# Designing a minibinder against the phosphatase KdsC

The target is 3-deoxy-D-manno-octulosonate 8-phosphate phosphatase KdsC, from Pseudomonadota. Nothing here is measured: every structure and every effect on binding is a computed prediction.

Target sequence: MSREKIAINDIDAIVFDCDGVLTNNYVYLNQNGTESVAFNRSDGLGFDALRELKKPTFILSSEKNPVVTARAEKLKIEAIQGVDNKTKAIKTLASTNQFSLDRILYVGNDINDYHVMQTVGYTACPCDSHYLIREISMINLKLCGGQGIVRELLEQVFNLDLIKILYEE

Starting binder, 77 residues: HHDESDDEREERRNAKLAAYGATNDMLAEVRKRLGPEADDEIDELRREVRRVIRFNDDAAEGLAEAMELIEDFMRRQ

Here is the predicted structure of the unmutated complex.
């Protein structure tokens, strides 16, 4: 075996589900039917670090709520949303960008992530994911969705020094 | 992994991730050689590779078994 632990350079792209991954599983719904969600601010620096490393990063969501696009714009990453078939979408993403499916990391949390997580080479999930997703996931994160799981992934699993990446060169 | 220290748990996780990484590299090369028409078969192979690594408490043994699965697959091509 030629490696002791996974490194960020083993990964062609990181793809995040949004709801229950970048957010918790709650939606604030007012009496007019307007929905809002909460994103963890600390993950913003995680996406900044991925951009500094030039690591391709995407949000892939079945959700059609424009809050997903709004967050992606602030993070300066691409959101692929309103997706009916996540497996087909990730295969198209890989083909278009010349990524190997076997070198994509997908972070999901619920049963609509099951098949796409069987398709990619690396998988992760937050601590409060559906039990079937935790069962098939390679990286069971200690934080729950919305609690800063991007920071945990980068700092604890990939062992990246974000201060060095962002503020030292 | 009962009564396992945090360091021992992390080391066991890292060993399995390294095994997944090694086999993912092999599968990426297989996919490159066979082209996109083989993607569905390679996806099925990856699922079995992942299963034998996941269910083996010894990551090195799981890796060896997974590599044999990949080699057997290539022999059938």
């Amino acid at each position: 075996m030629s490696r002791e632990k996974i490194a960020i350079n083993d990964i062609d792209a990181i793809v995040f589900d949004c709801d229950g991954v970048l957010t918790n599983n709650y939606v604030y719904l007012n009496q007019n039917g307007t929905e809002s969600v909460a994103f963890n601010r600390s993950d913003g620096l995680g996406f900044d670090a991925l951009r500094e490393l030039k690591k391709p990063t995407f949000i892939l969501s079945s959700e059609k709520n424009p809050v997903v696009t709004a967050r992606a714009e602030k993070l300066k990453i691409e959101a692929i949303q309103g997706v009916d078939n996540k497996t087909k979408a990730i295969k198209t993403l890989a083909s278009t960008n010349q990524f190997s499916l076997d070198r994509i990391l997908y972070v999901g949390n619920d049963i609509n992530d099951y098949h796409v997580m069987q398709t990619v080479g690396y998988t992760a999930c937050p601590c409060d994911s559906h039990y079937l997703i935790r069962e098939i996931s390679m990286i069971n994160l200690k934080l729950c969705g919305g609690q800063g799981i991007v920071r945990e992934l980068l700092e604890q699993v990939f062992n990246l020094d974000l201060i060095k990446i962002l503020y030292e060169e | 992994h009962h009564d396992e220290s945090d360091d021992e748990r992390e080391e066991r996780r890292n060993a399995k991730l390294a095994a997944y990484g090694a086999t993912n590299d092999m599968l990426a090369e297989v996919r490159k050689r066979l082209g996109p028409e083989a993607d569905d078969e390679i996806d099925e192979l990856r699922r079995e590779v992942r299963r034998v690594i996941r269910f083996n408490d010894d990551a090195a043994e799981g890796l060896a078994e997974a590599m044999e699965l990949i080699e057997d697959f290539m022999r059938r091509q």

The binder meets the target with two of its three helices. Along helix 1, binder L17 and Y20 lie against target I6, I139 and M138, while binder N24, D25 and R31 make polar contacts around target G121, R3, R103 and D102. From helix 2, binder R46, R50 and R54 hydrogen-bond to the target's backbone, and binder D40 and D43 pair with target K91.

Each candidate carries one or more swaps in the binder. It is built from, and compared with, the best design so far, called the baseline.

## 1. R31V and R50N

Binder R31, in helix 1, touches target L101 and forms a salt bridge with target D102. Binder R50, in helix 2, hydrogen-bonds to the backbone of target M117 and V120 and rests against target M138.

The pair of swaps is predicted to weaken binding greatly. No reliable bound arrangement emerges, so the new contacts are unknown. Both replacements are short and uncharged and probably cannot reach the old partners, although their effects cannot be separated. The baseline stays.

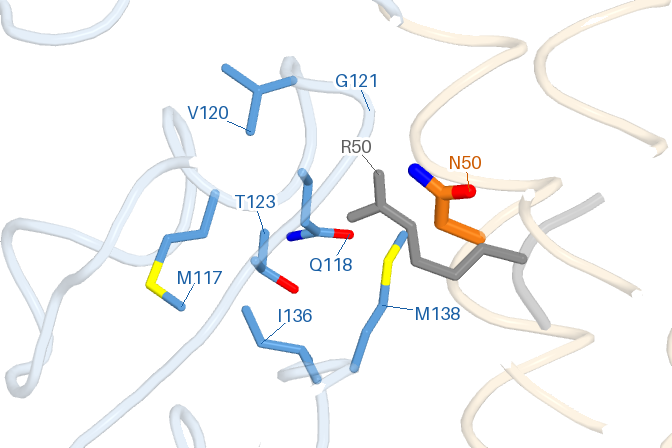
R50N is shown near target M117, V120 and M138, with the old side chain gray, the new one orange and target residues blue. In every panel, a dashed line is a polar contact in that particular model; the text follows the consensus of the predictions, so the two can differ.

## 2. D25P

Binder D25, in helix 1, forms salt bridges with target R3 and R103.

The swap seems to hurt predicted binding badly, and the binder cannot be placed with confidence. Proline removes the charge and lacks the backbone NH that a helix needs, so either lost pairing or a distorted helix could be responsible. The swap is dropped.

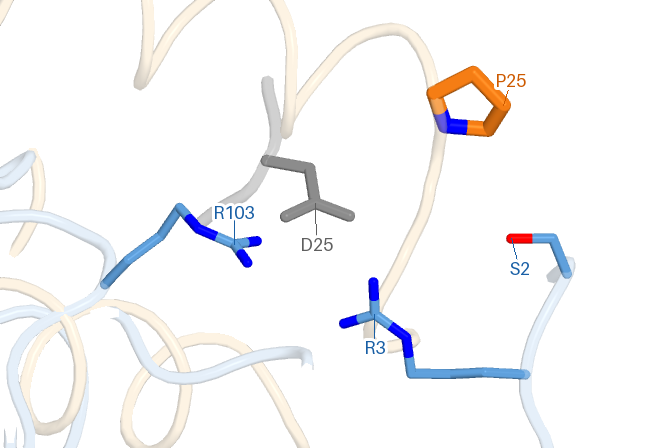
D25P, laid onto the earlier design's pose, is shown with target S2, R3 and R103.

## 3. L27Y, R31M and R50V

In helix 1, binder L27 grazes target D102, and binder R31 contacts target L101 and D102. Binder R50 holds the target backbone at M117 and V120.

Versus the baseline, this candidate is predicted to bind far worse, and its position on the target is uncertain. Methionine and valine cannot donate side-chain hydrogen bonds as arginine does, a plausible cause, though the bulky tyrosine may contribute. None of the swaps is kept.

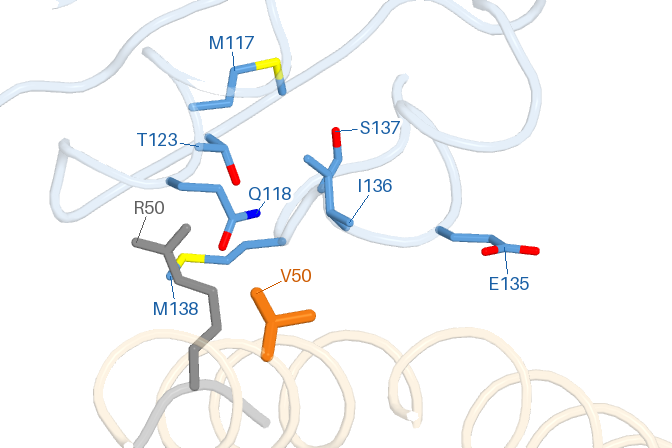
R50V is shown among target M117, Q118, I136 and M138.

## 4. L27N

Binder L27, which only brushes target D102, now changes alone to a polar residue.

Computed affinity turns out about the same. Binder N27 makes similarly faint contact, and binder N14 leaves target K5. Leucine's hydrophobic character apparently matters little in this setting. The baseline is retained.

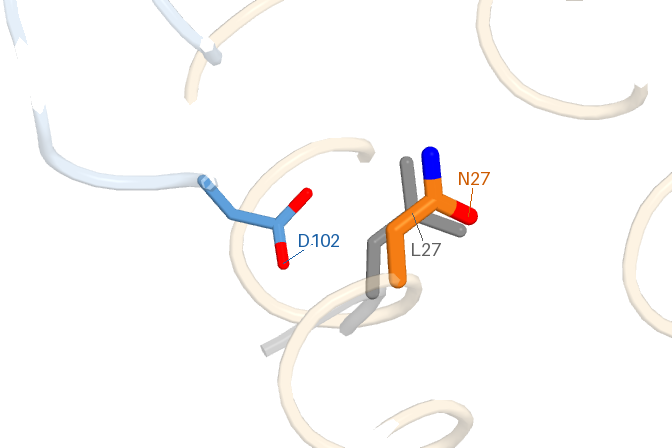
L27N is shown beside target D102.

## 5. D25S, D40E and R54L

Binder D25 pairs with target R3 and R103. In helix 2, binder D40 pairs with target K91, and binder R54 engages both the side chain and the backbone of target E135.

The combination is strongly unfavorable for predicted binding. Binder S25 and E40 find no lasting partner, and binder L54 just skims target E135. Contacts elsewhere with target K5, L101 and D102 also loosen. Losing several salt bridges together probably explains the result, and even the charge-preserving D40E fails to hold its partner here. The candidate is set aside.

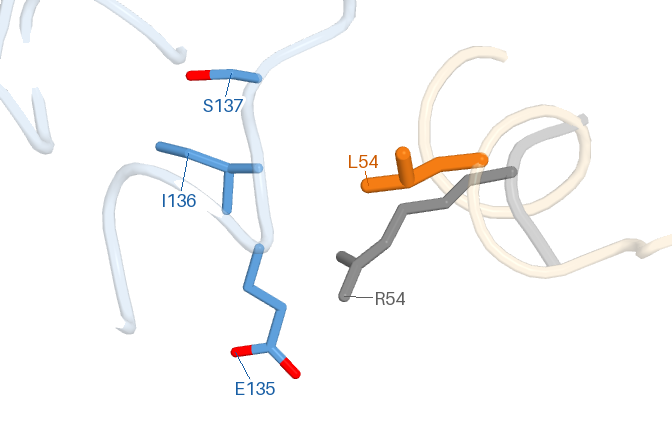
R54L is shown with target E135, I136 and S137.

## 6. N24H

Binder N24, in helix 1, nestles among target D102, G121 and Y122 and hydrogen-bonds to the backbone of that glycine.

The swap sharply weakens modelled binding, leaving no trustworthy complex to inspect. A likely reason is that the larger, rigid histidine ring cannot reproduce the amide's fit against the target backbone. Asparagine stays.

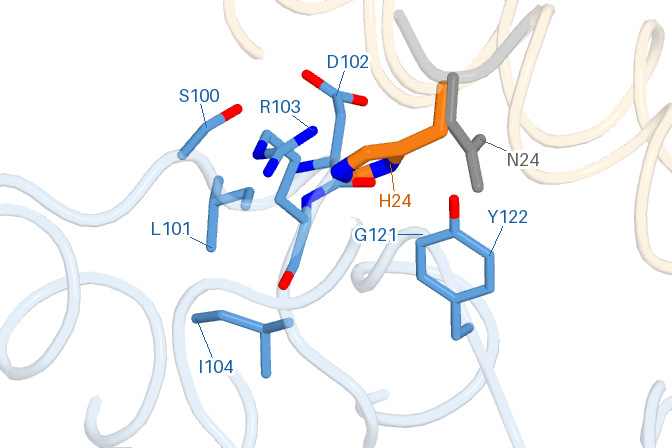
N24H, laid onto the earlier design's pose, is shown near target D102, G121 and Y122.

## 7. N24T and A59M

Binder N24 bonds to the backbone of target G121, whereas binder A59, in helix 3, has no regular contact with the target.

These swaps seem to hurt predicted binding severely. Binder T24 still touches target G121 and Y122 but loses the hydrogen bond, and binder M59 stays off the interface. Elsewhere, helix 2 gains backbone bonds while helix 1 loses contacts with target K5, I6 and R103. Threonine may be too short to replace the amide, although an effect of methionine on the fold cannot be excluded. Neither swap is kept.

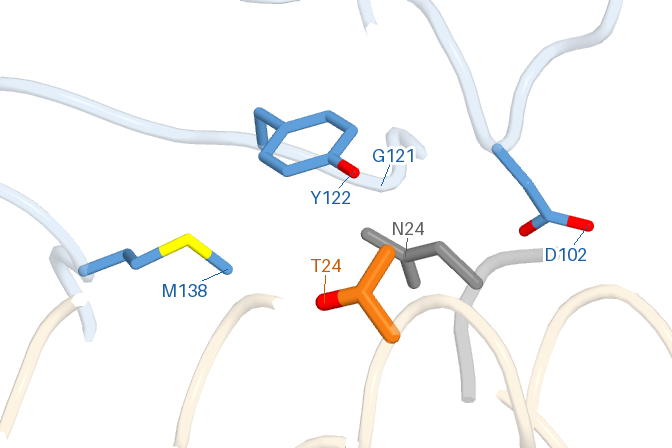
N24T is shown with target D102, G121, Y122 and M138.

## 8. N24D and D25F

Binder N24 sits against target D102, G121 and Y122, and its neighbor D25 pairs with target R3 and R103.

Versus the baseline, the candidate is expected to bind far worse, and no dependable docking is found. Aspartate keeps asparagine's shape but cannot donate its hydrogen bond and may repel target D102. Phenylalanine cannot form salt bridges. Either change could be costly, and the baseline stands.

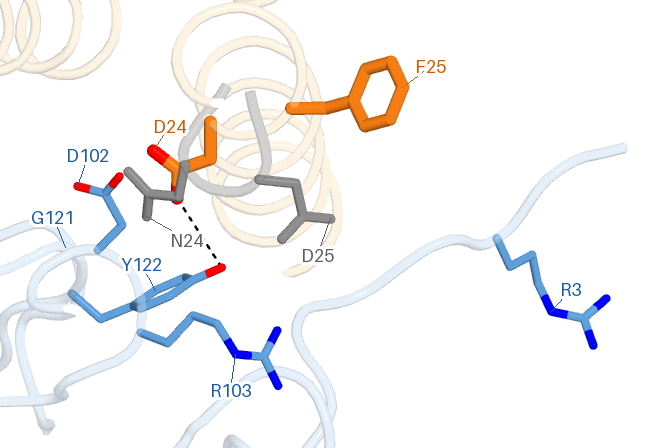
N24D and D25F are shown with target R3, D102, R103, G121 and Y122.

## 9. A28T and L63W

Binder A28, in helix 1, rests against target D102. Binder L63, in helix 3, has no persistent target partner.

Predicted affinity turns out lower. Binder T28 hydrogen-bonds to target S100 and binder W63 reaches target M1, but the salt bridges to target K91 and the contact with target L101 disappear. The larger residues may shift the binder, so that new contacts come at the expense of existing ones. Both swaps are dropped.

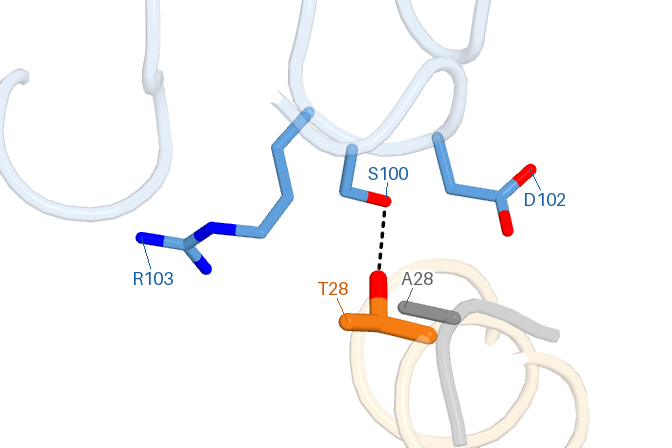
A28T is shown near target S100, D102 and R103.

## 10. G21D

Binder G21, in helix 1, has no side chain and hydrogen-bonds to target R3 through its backbone.

The swap is very unfavorable for computed binding. Binder D21 gains a salt bridge with target R3 and a hydrogen bond to target Y122, but it sits close to the negative target D10. Packing against target K5, D102 and E135 is also reduced. Repulsion and disturbed packing plausibly outweigh the new bonds. The baseline is unchanged.

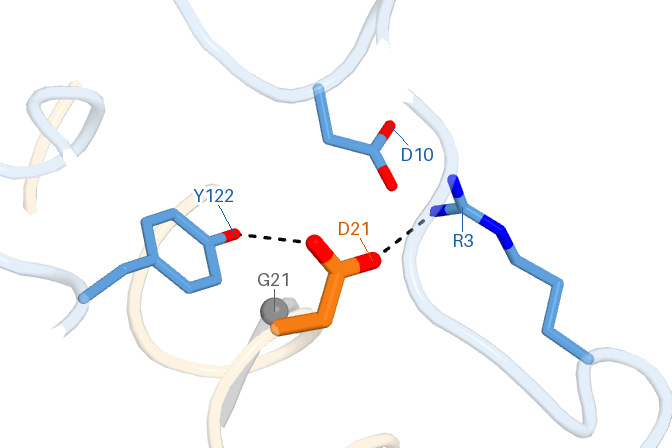
G21D is shown with target R3, D10 and Y122.

## 11. G21R and R50K

Binder G21 offers only its backbone to target R3. Binder R50 bonds to the target backbone at M117 and V120 and lies against target M138.

Together, the swaps improve predicted binding. Binder R21 forms a salt bridge with target D10 and lies along target R3 despite their like charges, while binder K50 preserves the arginine's contacts. Binder D25 loses its pairing with target R3, and packing against target K5 and I6 is lost too.

Given the aspartate result, a positive charge near target D10 is an attractive explanation, but neither swap is tested alone. This candidate becomes the baseline.

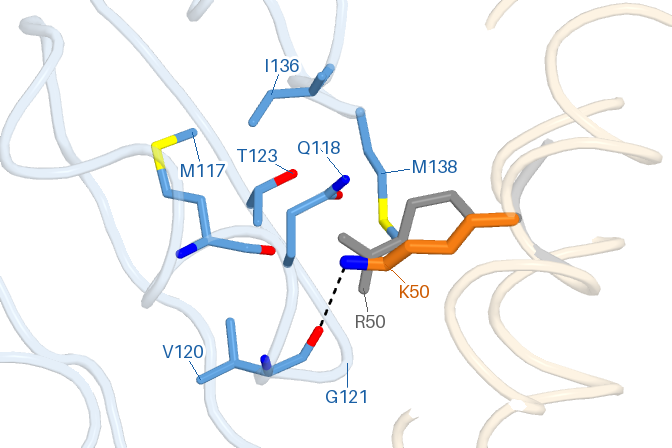
R50K is shown among target M117, Q118, V120 and M138.

## 12. R46L

Binder R46, in helix 2, forms a salt bridge with target D102, bonds to the backbone of target T119 and touches target V120.

The swap seems to help predicted binding greatly. Binder L46 fits against target D102, V120 and G121. Among other shifts, binder N24 gains a hydrogen bond to the backbone of target D102, binder L17 meets target K5, and binder R31 leaves target L101.

A compact hydrophobic side chain probably lets the helices settle closer to these target loops, which can be worth more than an exposed salt bridge competing with water. R46L joins the baseline.

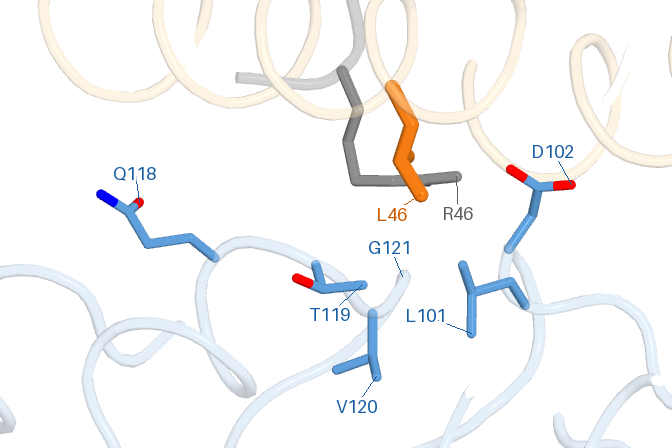
R46L is shown with target D102, T119, V120 and G121.

## 13. R13N

In the current baseline, binder R13, in helix 1, hydrogen-bonds to the backbone of target S137.

Versus the baseline, the candidate is predicted to bind about equally well. Binder N13 makes no lasting target contact, which suggests that the lost bond is worth little. The baseline does not change.

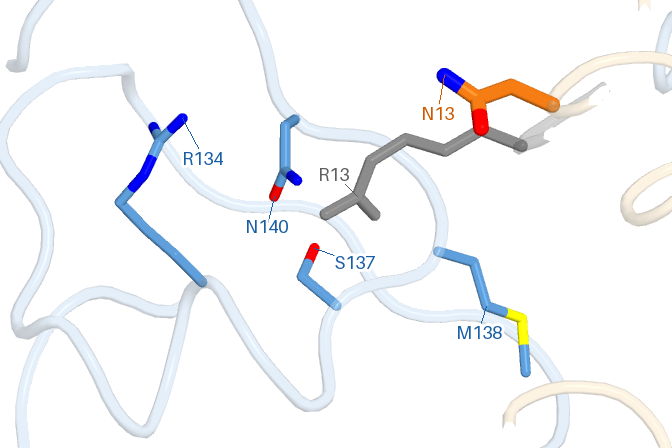
R13N is shown near target R134, S137, M138 and N140.

## 14. R13N, A22I and F55D

Binder R13 reaches the backbone of target S137. Binder A22, in helix 1, and F55, in helix 2, have no consistent target contacts.

Modelled affinity turns out higher. None of the new residues engages the target steadily, so the contacts do not explain the gain. Since R13N alone is roughly neutral, the other swaps or the combination may act through the binder's own structure. All three are carried forward.

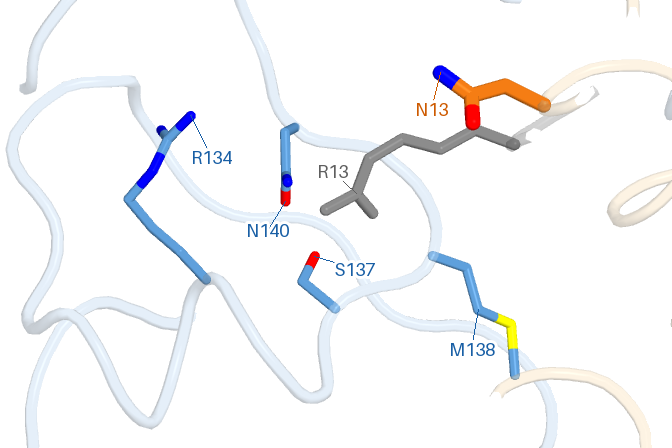
This candidate's R13N swap is shown with target R134, S137, M138 and N140.

## 15. R21G, K50Q and A64E

Binder R21 now bonds to the backbone of target R3 and K5 and touches target D10. Binder K50 bonds to the backbone of target M117, Q118 and V120. Binder A64, in helix 3, has no stable target contact.

The set is highly unfavorable for predicted binding, and no convincing complex forms in the calculation. Glycine removes the arginine's reach, and neutral glutamine probably holds backbone carbonyls less well than lysine. The loss cannot be assigned to any one swap, A64E included. The baseline stays.

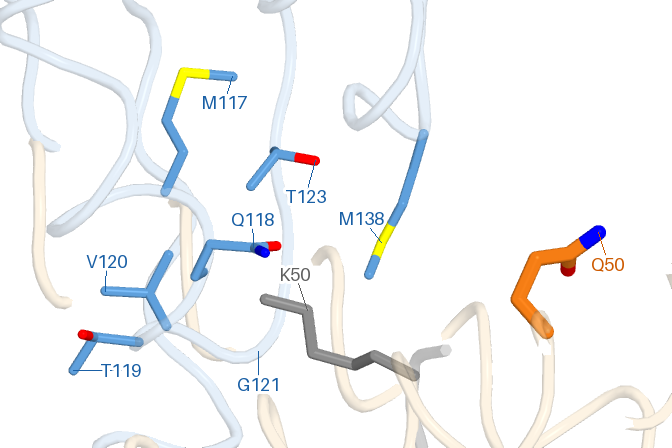
K50Q, laid onto the earlier design's pose, is shown with target M117, Q118, V120 and M138.

## The resulting design

The best design is candidate 14, which carries R13N, G21R, A22I, R46L, R50K and F55D. It is predicted to bind far better than the start, and its interface is modelled with confidence.

Final sequence: HHDESDDEREERNNAKLAAYRITNDMLAEVRKRLGPEADDEIDELLREVKRVIRDNDDAAEGLAEAMELIEDFMRRQ

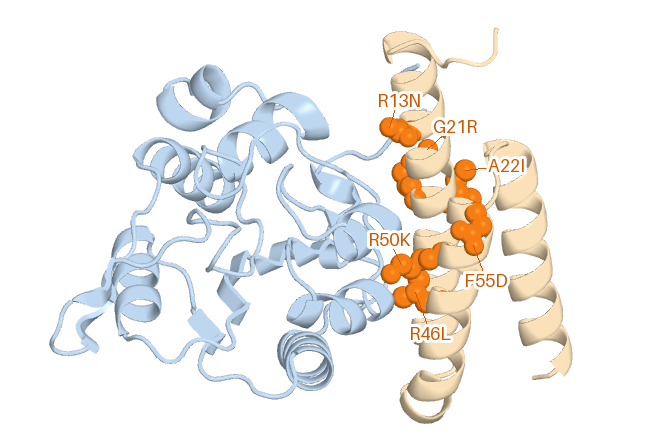
The whole final complex is shown with the target pale blue, the binder pale orange and the side chains that differ from the start as orange spheres.

## What this target wants from a binder

The predictions favor a close fit to the target around D102 and from M117 to Y122. Single swaps give the clearest evidence: binder position 24 suits asparagine, a small amide that bonds to the target backbone, and position 46 suits hydrophobic leucine much better than arginine.

Combined swaps point to long, positive side chains at binder position 21, beside target D10, and at binder position 50, facing the backbone of target M117 and V120. Around these, the favored design keeps binder D25, R31 and D43 paired with target R103, D102 and K91, respectively. Binder L17 and Y20 cover target I139 and M138, though neither is varied.

The predictions argue against aspartate at binder position 21, histidine at 24 and proline at 25. Less directly, they also discourage other replacements at 24, loss of the acid at 25, and uncharged residues at 31 and 50.